Client: Which surface does my minibinder cover on this bacterial VOC family protein?
Target: MATVDPIPEGYPRVTPYLHVDGASAAIDFYTEVFGATERVRMPGDTPDRIGHAELQLGNSVIMLSDEFPSVGALGPKSIGGSPVTLHVYVDDVDGVFDKAVRAGARALEEPTDQFYGDRSGQFDDPFGHRWNIASHVEDVPPDEMQRRMADPSNQ
Starting binder: RKYLNSDGKFDEEYLKEVSEYYERFLKEGKPYPFLSKKMQKKLLDAIAKNDPEAFYEYFKEEIKK

Co-folded model of the target and the binder:
Amino acid sequence: MATVDPIPEGYPRVTPYLHVDGASAAIDFYTEVFGATERVRMPGDTPDRIGHAELQLGNSVIMLSDEFPSVGALGPKSIGGSPVTLHVYVDDVDGVFDKAVRAGARALEEPTDQFYGDRSGQFDDPFGHRWNIASHVEDVPPDEMQRRMADPSNQ
Amino acid sequence: RKYLNSDGKFDEEYLKEVSEYYERFLKEGKPYPFLSKKMQKKLLDAIAKNDPEAFYEYFKEEIKK
Repeated sequence: MATVDPIPEGYPRVTPYLHVDGASAAIDFYTEVFGATERVRMPGDTPDRIGHAELQLGNSVIMLSDEFPSVGALGPKSIGGSPVTLHVYVDDVDGVFDKAVRAGARALEEPTDQFYGDRSGQFDDPFGHRWNIASHVEDVPPDEMQRRMADPSNQ
Repeated sequence: RKYLNSDGKFDEEYLKEVSEYYERFLKEGKPYPFLSKKMQKKLLDAIAKNDPEAFYEYFKEEIKK
């Protein structure tokens, strides 16, 4: 019997597996908006559908496919929503948000500086998955953090 | 991205690109985690034999259920 490494090289411990209606277009969206790069794409049931794909995003991986509801590959179209928000750190929140909206995302929260030192925004991508994008823009010292946390205006 | 060439076979450059993942997929047995292990092997075999007609027929049959 062959022995294999149970955690393969090049994969983080947790990887989201997204199902979307239009996975080829979703790869284009994530490439353009997040700067993800395609690692592999495997065919689905027709030449224009994807059965499995993997994107590299920094040191993280996003897996995705088209929806195949009859075999349990459910996505936002099949479910009528998404039960998770994907949180991603990016270099330029404003640039990424603008790219996302121009590419068809629905803005939920415009980029805003948060009291805890992140700038963040939120959108639904055109395929129905929700993203919270953030950039760390200020290192807030612990005593200042406590002052900001106590300030009612930061509620 | 195009999987098939003008002859209706899997594109050779595509097969080269995926070849590293093909071996890992065979060992791990799950490039399509929502399909049965048996169906995954049939699909991978069809790719290895460069038989896209069989590949798509198997996939379509599996998801009709």

Consultant: It covers several target strands and nearby loops, including the stretch from Arg39 to Pro47 and a patch around His19, Phe68 and Val71. All structures and binding effects here come from computation, not experiment. Each design is compared with the reference, the best binder so far.

Client: Assess whether E28I with F59I damages binding.

Consultant: It doesn't; predicted binding is stable, and the reference stays. Binder Ile59 keeps phenylalanine's contacts with target Gly44, Asp45 and Phe68 but misses Gly51, while Ile28 gives up a marginal touch on target Pro8. A smaller hydrophobe seems tolerable at 59, though new hydrogen bonds from binder Tyr21 may compensate.

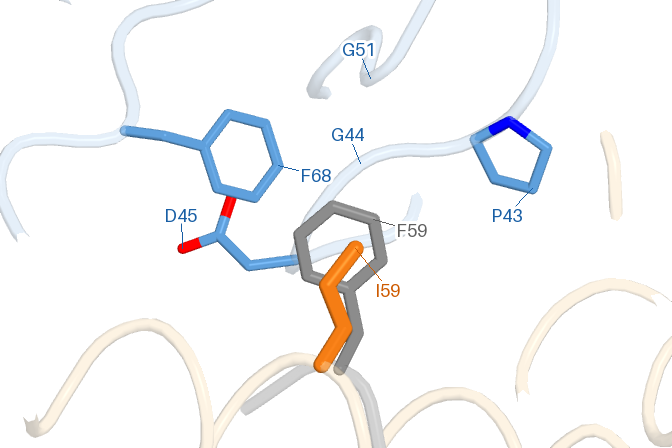
F59I, old side chain gray and new orange, with target Pro43, Gly44, Asp45, Gly51 and Phe68 in blue. Dashes in these pictures mark polar contacts in a single prediction; the description keeps to bonds found in a majority of the models.

Client: Is Y32H with I63Y an upgrade?

Consultant: No, a predicted downgrade, with no reliable placement of the binder. In the reference, Tyr32 lies against target Met42, Gly51 and His52, and Ile63 against target Asp45, Phe68 and Val71. Histidine may cover too little, or tyrosine may crowd its site.

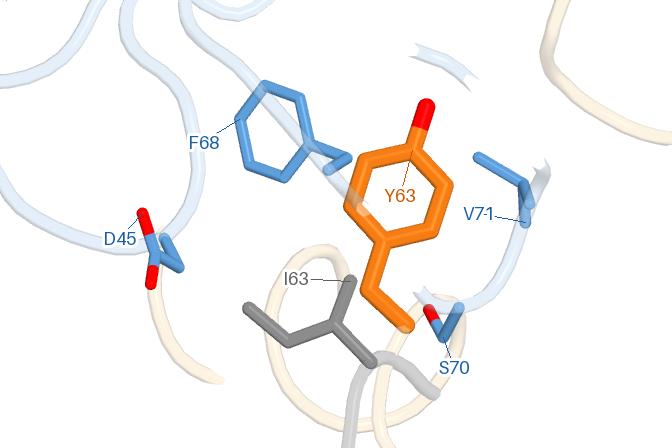
I63Y beside target Asp45, Phe68, Ser70 and Val71.

Client: Is F55W with F59Y worth synthesizing for tighter binding?

Consultant: No, it is expected to bind worse. On the binder's third helix, Phe55 meets target Pro43, and Phe59 sits between target Gly44 and Phe68. Both rings grow and may not fit, but the new arrangement is uncertain.

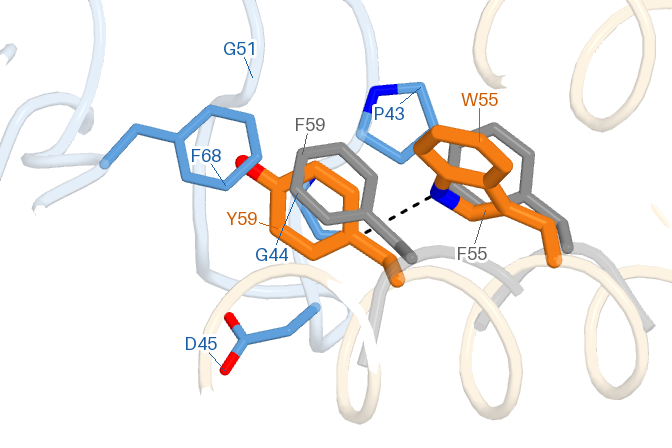
F55W and F59Y near target Pro43, Gly44, Asp45 and Phe68.

Client: Is R1H with Y32T bad news for binding?

Consultant: Yes, the prediction is bad news. Binder His1 still touches target Arg41 and adds a backbone hydrogen bond. Thr32 keeps only target His52, losing Met42, Gly51 and a hydrogen bond to the Pro43 backbone. The missing ring is the likelier cause, though the changes come together.

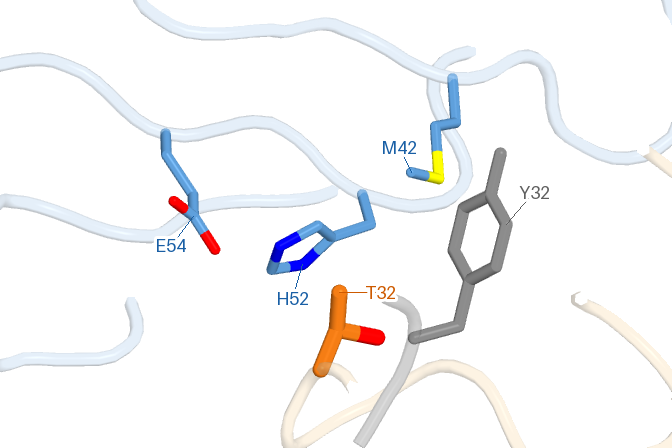
Y32T with target Met42, His52 and Glu54, the old binder laid onto the new pose.

Client: Should F10Q be considered a gain-of-binding variant?

Consultant: No, predicted binding falls sharply, and no dependable complex emerges. Binder Phe10, in a loop, only grazes target Pro43, so its contacts don't explain this. Perhaps the ring supports the binder's own fold.

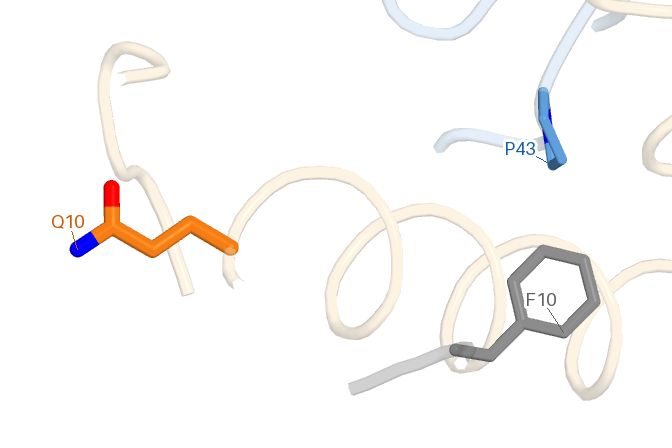
F10Q near target Pro43, the variant laid onto the earlier pose.

Client: Assess whether Y21G with L35M damages binding.

Consultant: It does; modelled binding suffers badly, and the docking is unclear. Tyr21, in the binder's first helix, rests on target Arg39 and Val40, and loop residue Leu35 on target Val71. Glycine removes the ring and may loosen the helix, but methionine could contribute too.

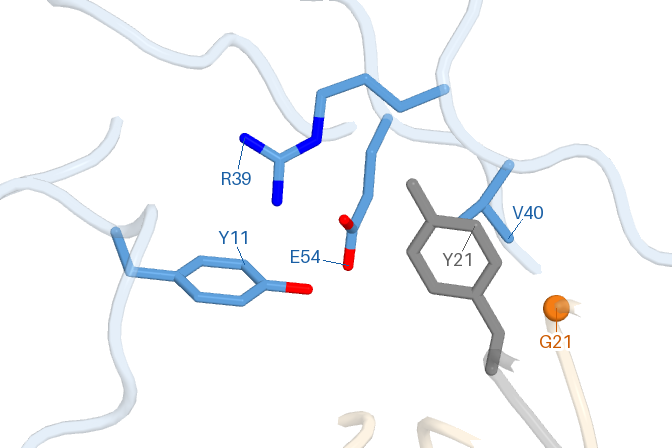
Y21G beside target Tyr11, Arg39, Val40 and Glu54.

Client: Is F34E with F59L an upgrade?

Consultant: No, a large predicted downgrade, without a trustworthy structure. Binder Phe34 reaches from a loop to target His19, Ser65, Phe68, Val71 and Ala73. Burying a charge in that largely nonpolar patch probably costs more than leucine at binder position 59, where isoleucine seems tolerated.

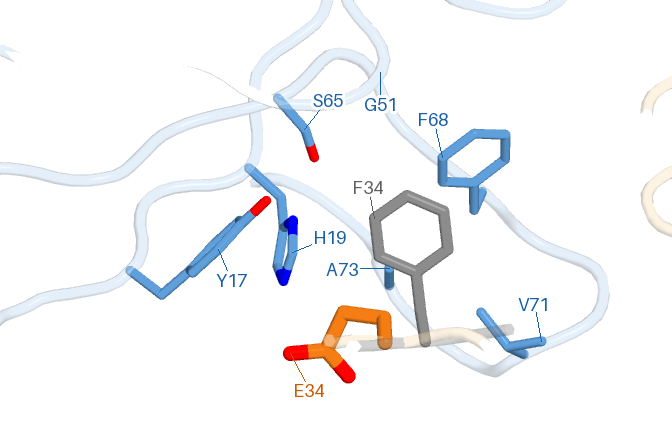
F34E among target His19, Ser65, Phe68, Val71 and Ala73.

Client: Is Y56I with F59S worth making for tighter binding?

Consultant: No, it is predicted to bind far worse. Binder Tyr56 and Phe59 together cover the target from Pro43 to Pro47. Removing both rings plausibly strips that cover, though the new contacts can't be read reliably.

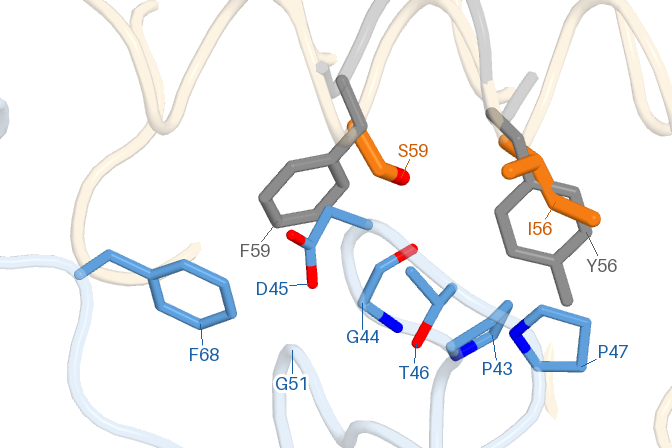
Y56I and F59S along target Pro43 to Pro47, the variant laid onto the earlier pose.

Client: Is F55Y bad news for binding?

Consultant: No, it's predicted good news, and this becomes the reference. Binder Tyr55 still leans on target Pro43, and its added hydroxyl allows a hydrogen bond to that residue's backbone, the likely source of the gain. Binder Tyr32 loses its own bond to that backbone, while binder Ile47 gains contact with target Met42.

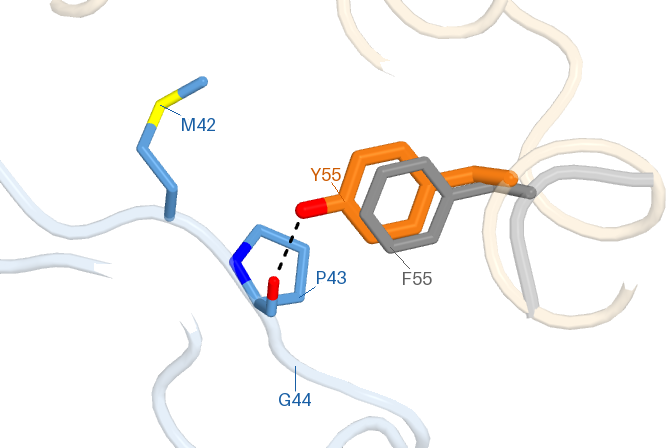
F55Y beside target Met42, Pro43 and Gly44.

Client: Does L4F with F10R count as a gain of binding?

Consultant: No, it loses heavily in the prediction and has no clear bound position. Binder loop residues Leu4 and Phe10 only brush target Pro47 and Pro43, respectively, which explains little. As with F10Q, a polar replacement may disturb the binder's fold.

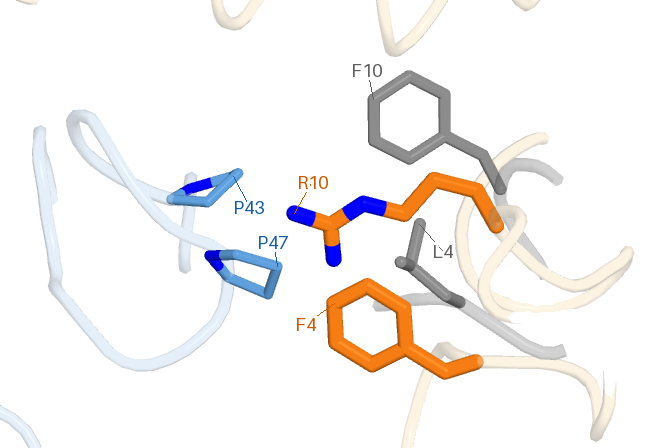
L4F and F10R near target Pro43 and Pro47.

Client: Assess whether R24G with E62Y damages binding.

Consultant: It does; computed binding suffers. Binder Tyr62 makes fuller contact with target Val71 than glutamate does, but Gly24 loses arginine's contact with target Tyr11. Binder Val18 and Phe25 also leave target Met42, so glycine may unsettle the first helix.

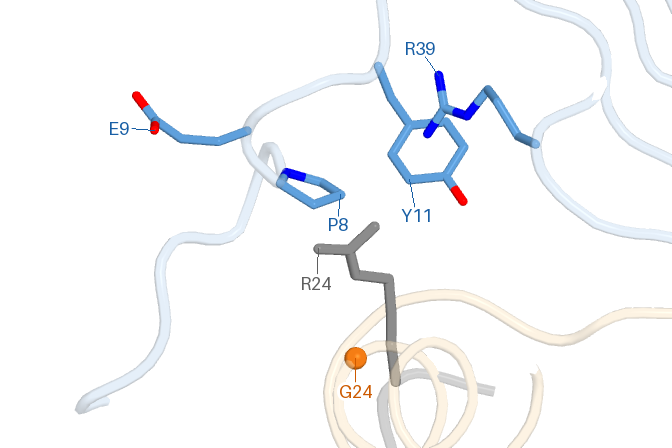
R24G near target Pro8, Glu9, Tyr11 and Arg39.

Client: Is Y3F with Y56F an upgrade?

Consultant: Yes, a predicted upgrade, and both changes join F55Y in the reference. Binder Phe3, in the opening loop, keeps target Arg41, Met42, Pro43 and Pro47 and adds Ile50. Phe56 keeps its contacts and adds target Gly44, while binder Arg1 gains a salt bridge to target Glu38. Dropping the hydroxyls may let the rings settle closer, though neither change can be credited alone.

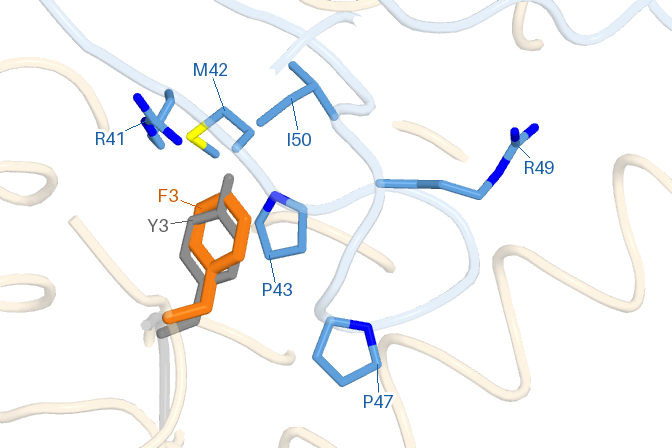
Y3F with target Arg41, Met42, Pro43, Pro47 and Ile50.

Client: Is R24M with I63E worth synthesizing?

Consultant: No, weaker binding is expected. Binder Met24 loses target Tyr11. Glu63, on the third helix, gives up target Val71 and a backbone hydrogen bond to Ser70, and sits near target Asp45, where the two negative charges probably repel.

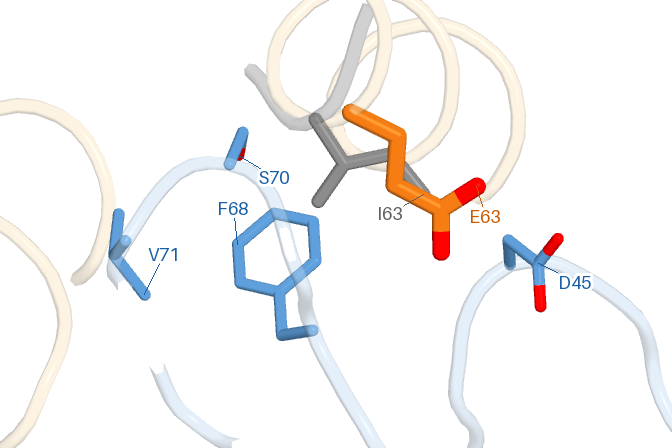
I63E beside target Asp45, Phe68, Ser70 and Val71.

Client: Is Y14F with F25Y bad news?

Consultant: No, good news for predicted binding, and both first-helix changes enter the reference. Binder Phe14 trades a hydrogen bond to the backbone of target Arg41 for contact with Pro43. Binder residue 25 moves from target Met42 to Tyr11 and Arg39. Each ring may suit its new surroundings, phenylalanine the nonpolar and tyrosine the more polar, but their effects aren't separated.

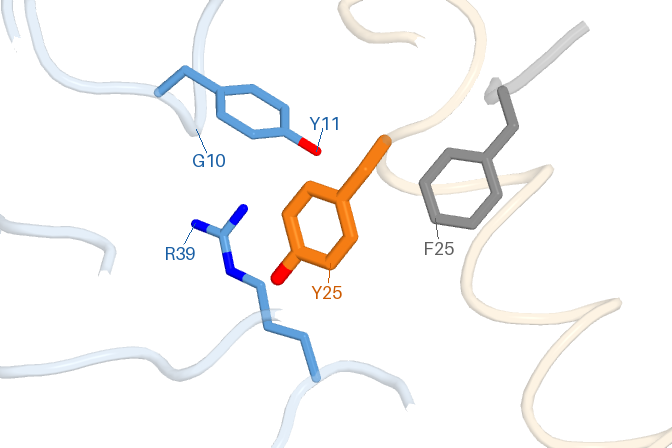
F25Y with target Gly10, Tyr11 and Arg39, the old binder laid onto the new pose.

Client: Should E28Q be considered a gain-of-binding variant?

Consultant: No, the predicted effect is neutral, so the reference keeps Glu28. Either side chain touches target Pro8 from the first helix, suggesting that charge matters little there.

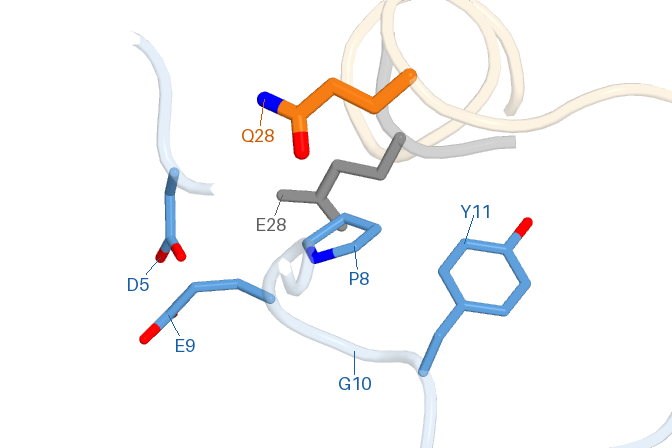
E28Q near target Asp5, Pro8, Glu9 and Tyr11.

Client: Assess whether F3Q with Y21W damages binding.

Consultant: It does; predicted binding suffers greatly. Binder Gln3 loses target Met42, Pro47 and Ile50. Trp21 keeps tyrosine's partners, including a hydrogen bond to target Glu54, and adds target His52. That points toward the lost ring at 3, without clearing tryptophan.

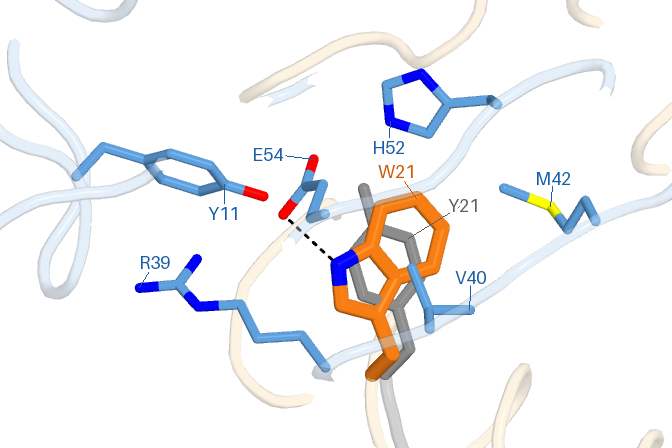
Y21W with target Val40, Met42, His52 and Glu54.

Client: Is F3D with P31S an upgrade?

Consultant: No, a steep computed downgrade. Binder Asp3 retains only target Pro43, and loop residue Ser31 keeps target His52 but loses Met42. Both put small polar groups where nonpolar ones meet that methionine, which probably leaves it poorly covered.

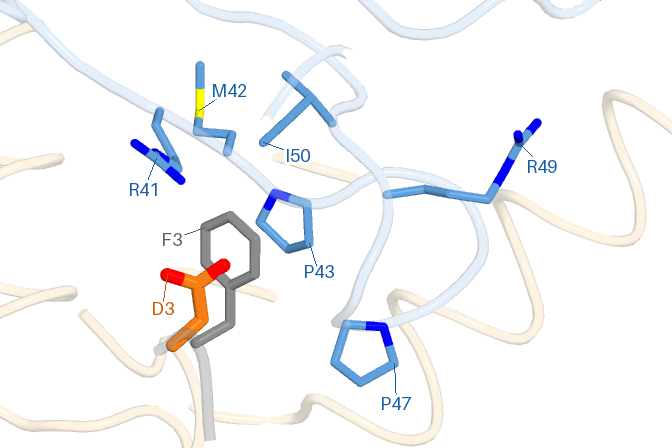
F3D near target Arg41, Met42, Pro43, Pro47 and Ile50.

Client: Is F34N worth making for tighter binding?

Consultant: No, it is predicted to bind worse. Binder Phe34 contacts target Tyr17, His19, Ser65, Phe68, Val71 and Ala73, whereas Asn34 just skims His19. This lone change suggests the patch needs a large nonpolar side chain.

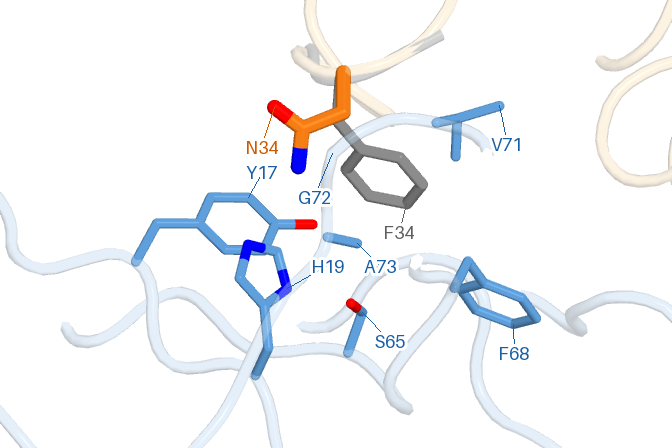
F34N among target Tyr17, His19, Phe68, Val71 and Ala73.

Client: Which design is best overall?

Consultant: The one carrying Y3F, Y14F, F25Y, F55Y and Y56F. It is predicted to bind far better than the start, with a confidently modelled interface.
Final binder: RKFLNSDGKFDEEFLKEVSEYYERYLKEGKPYPFLSKKMQKKLLDAIAKNDPEAYFEYFKEEIKK

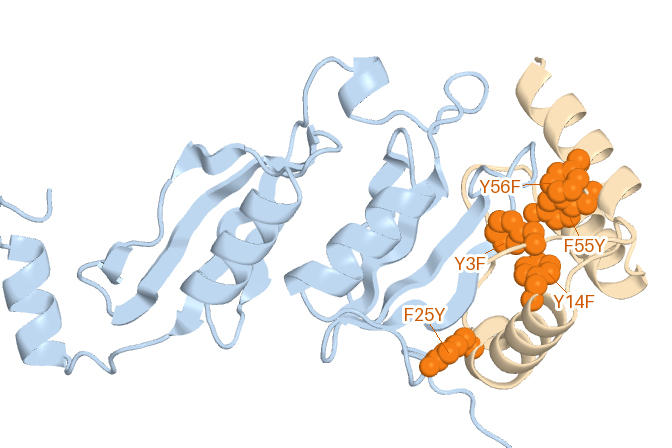
The final complex, target pale blue and binder pale orange, with side chains that differ from the start as orange spheres.

Client: What does this target want from a binder?

Consultant: The predictions favor aromatic cover over target Met42 to Pro47, supplied by binder Phe3, Phe14, Tyr32, Phe56 and Phe59, though isoleucine may serve at 59. They also favor binder Phe34 and Ile63 against target Phe68 and Val71. Tyrosine suits places with polar partners: binder Tyr55 at the backbone of target Pro43, Tyr21 at target Glu54, and Tyr25 beside target Tyr11 and Arg39.

They favor keeping binder Phe10 despite its slight contact. They disfavor polar replacements at binder positions 3, 10 and 34, glycine in the first helix, and an acid facing target Asp45. Of those warnings, only positions 10 and 34 rest on single changes; the others are inferred from pairs.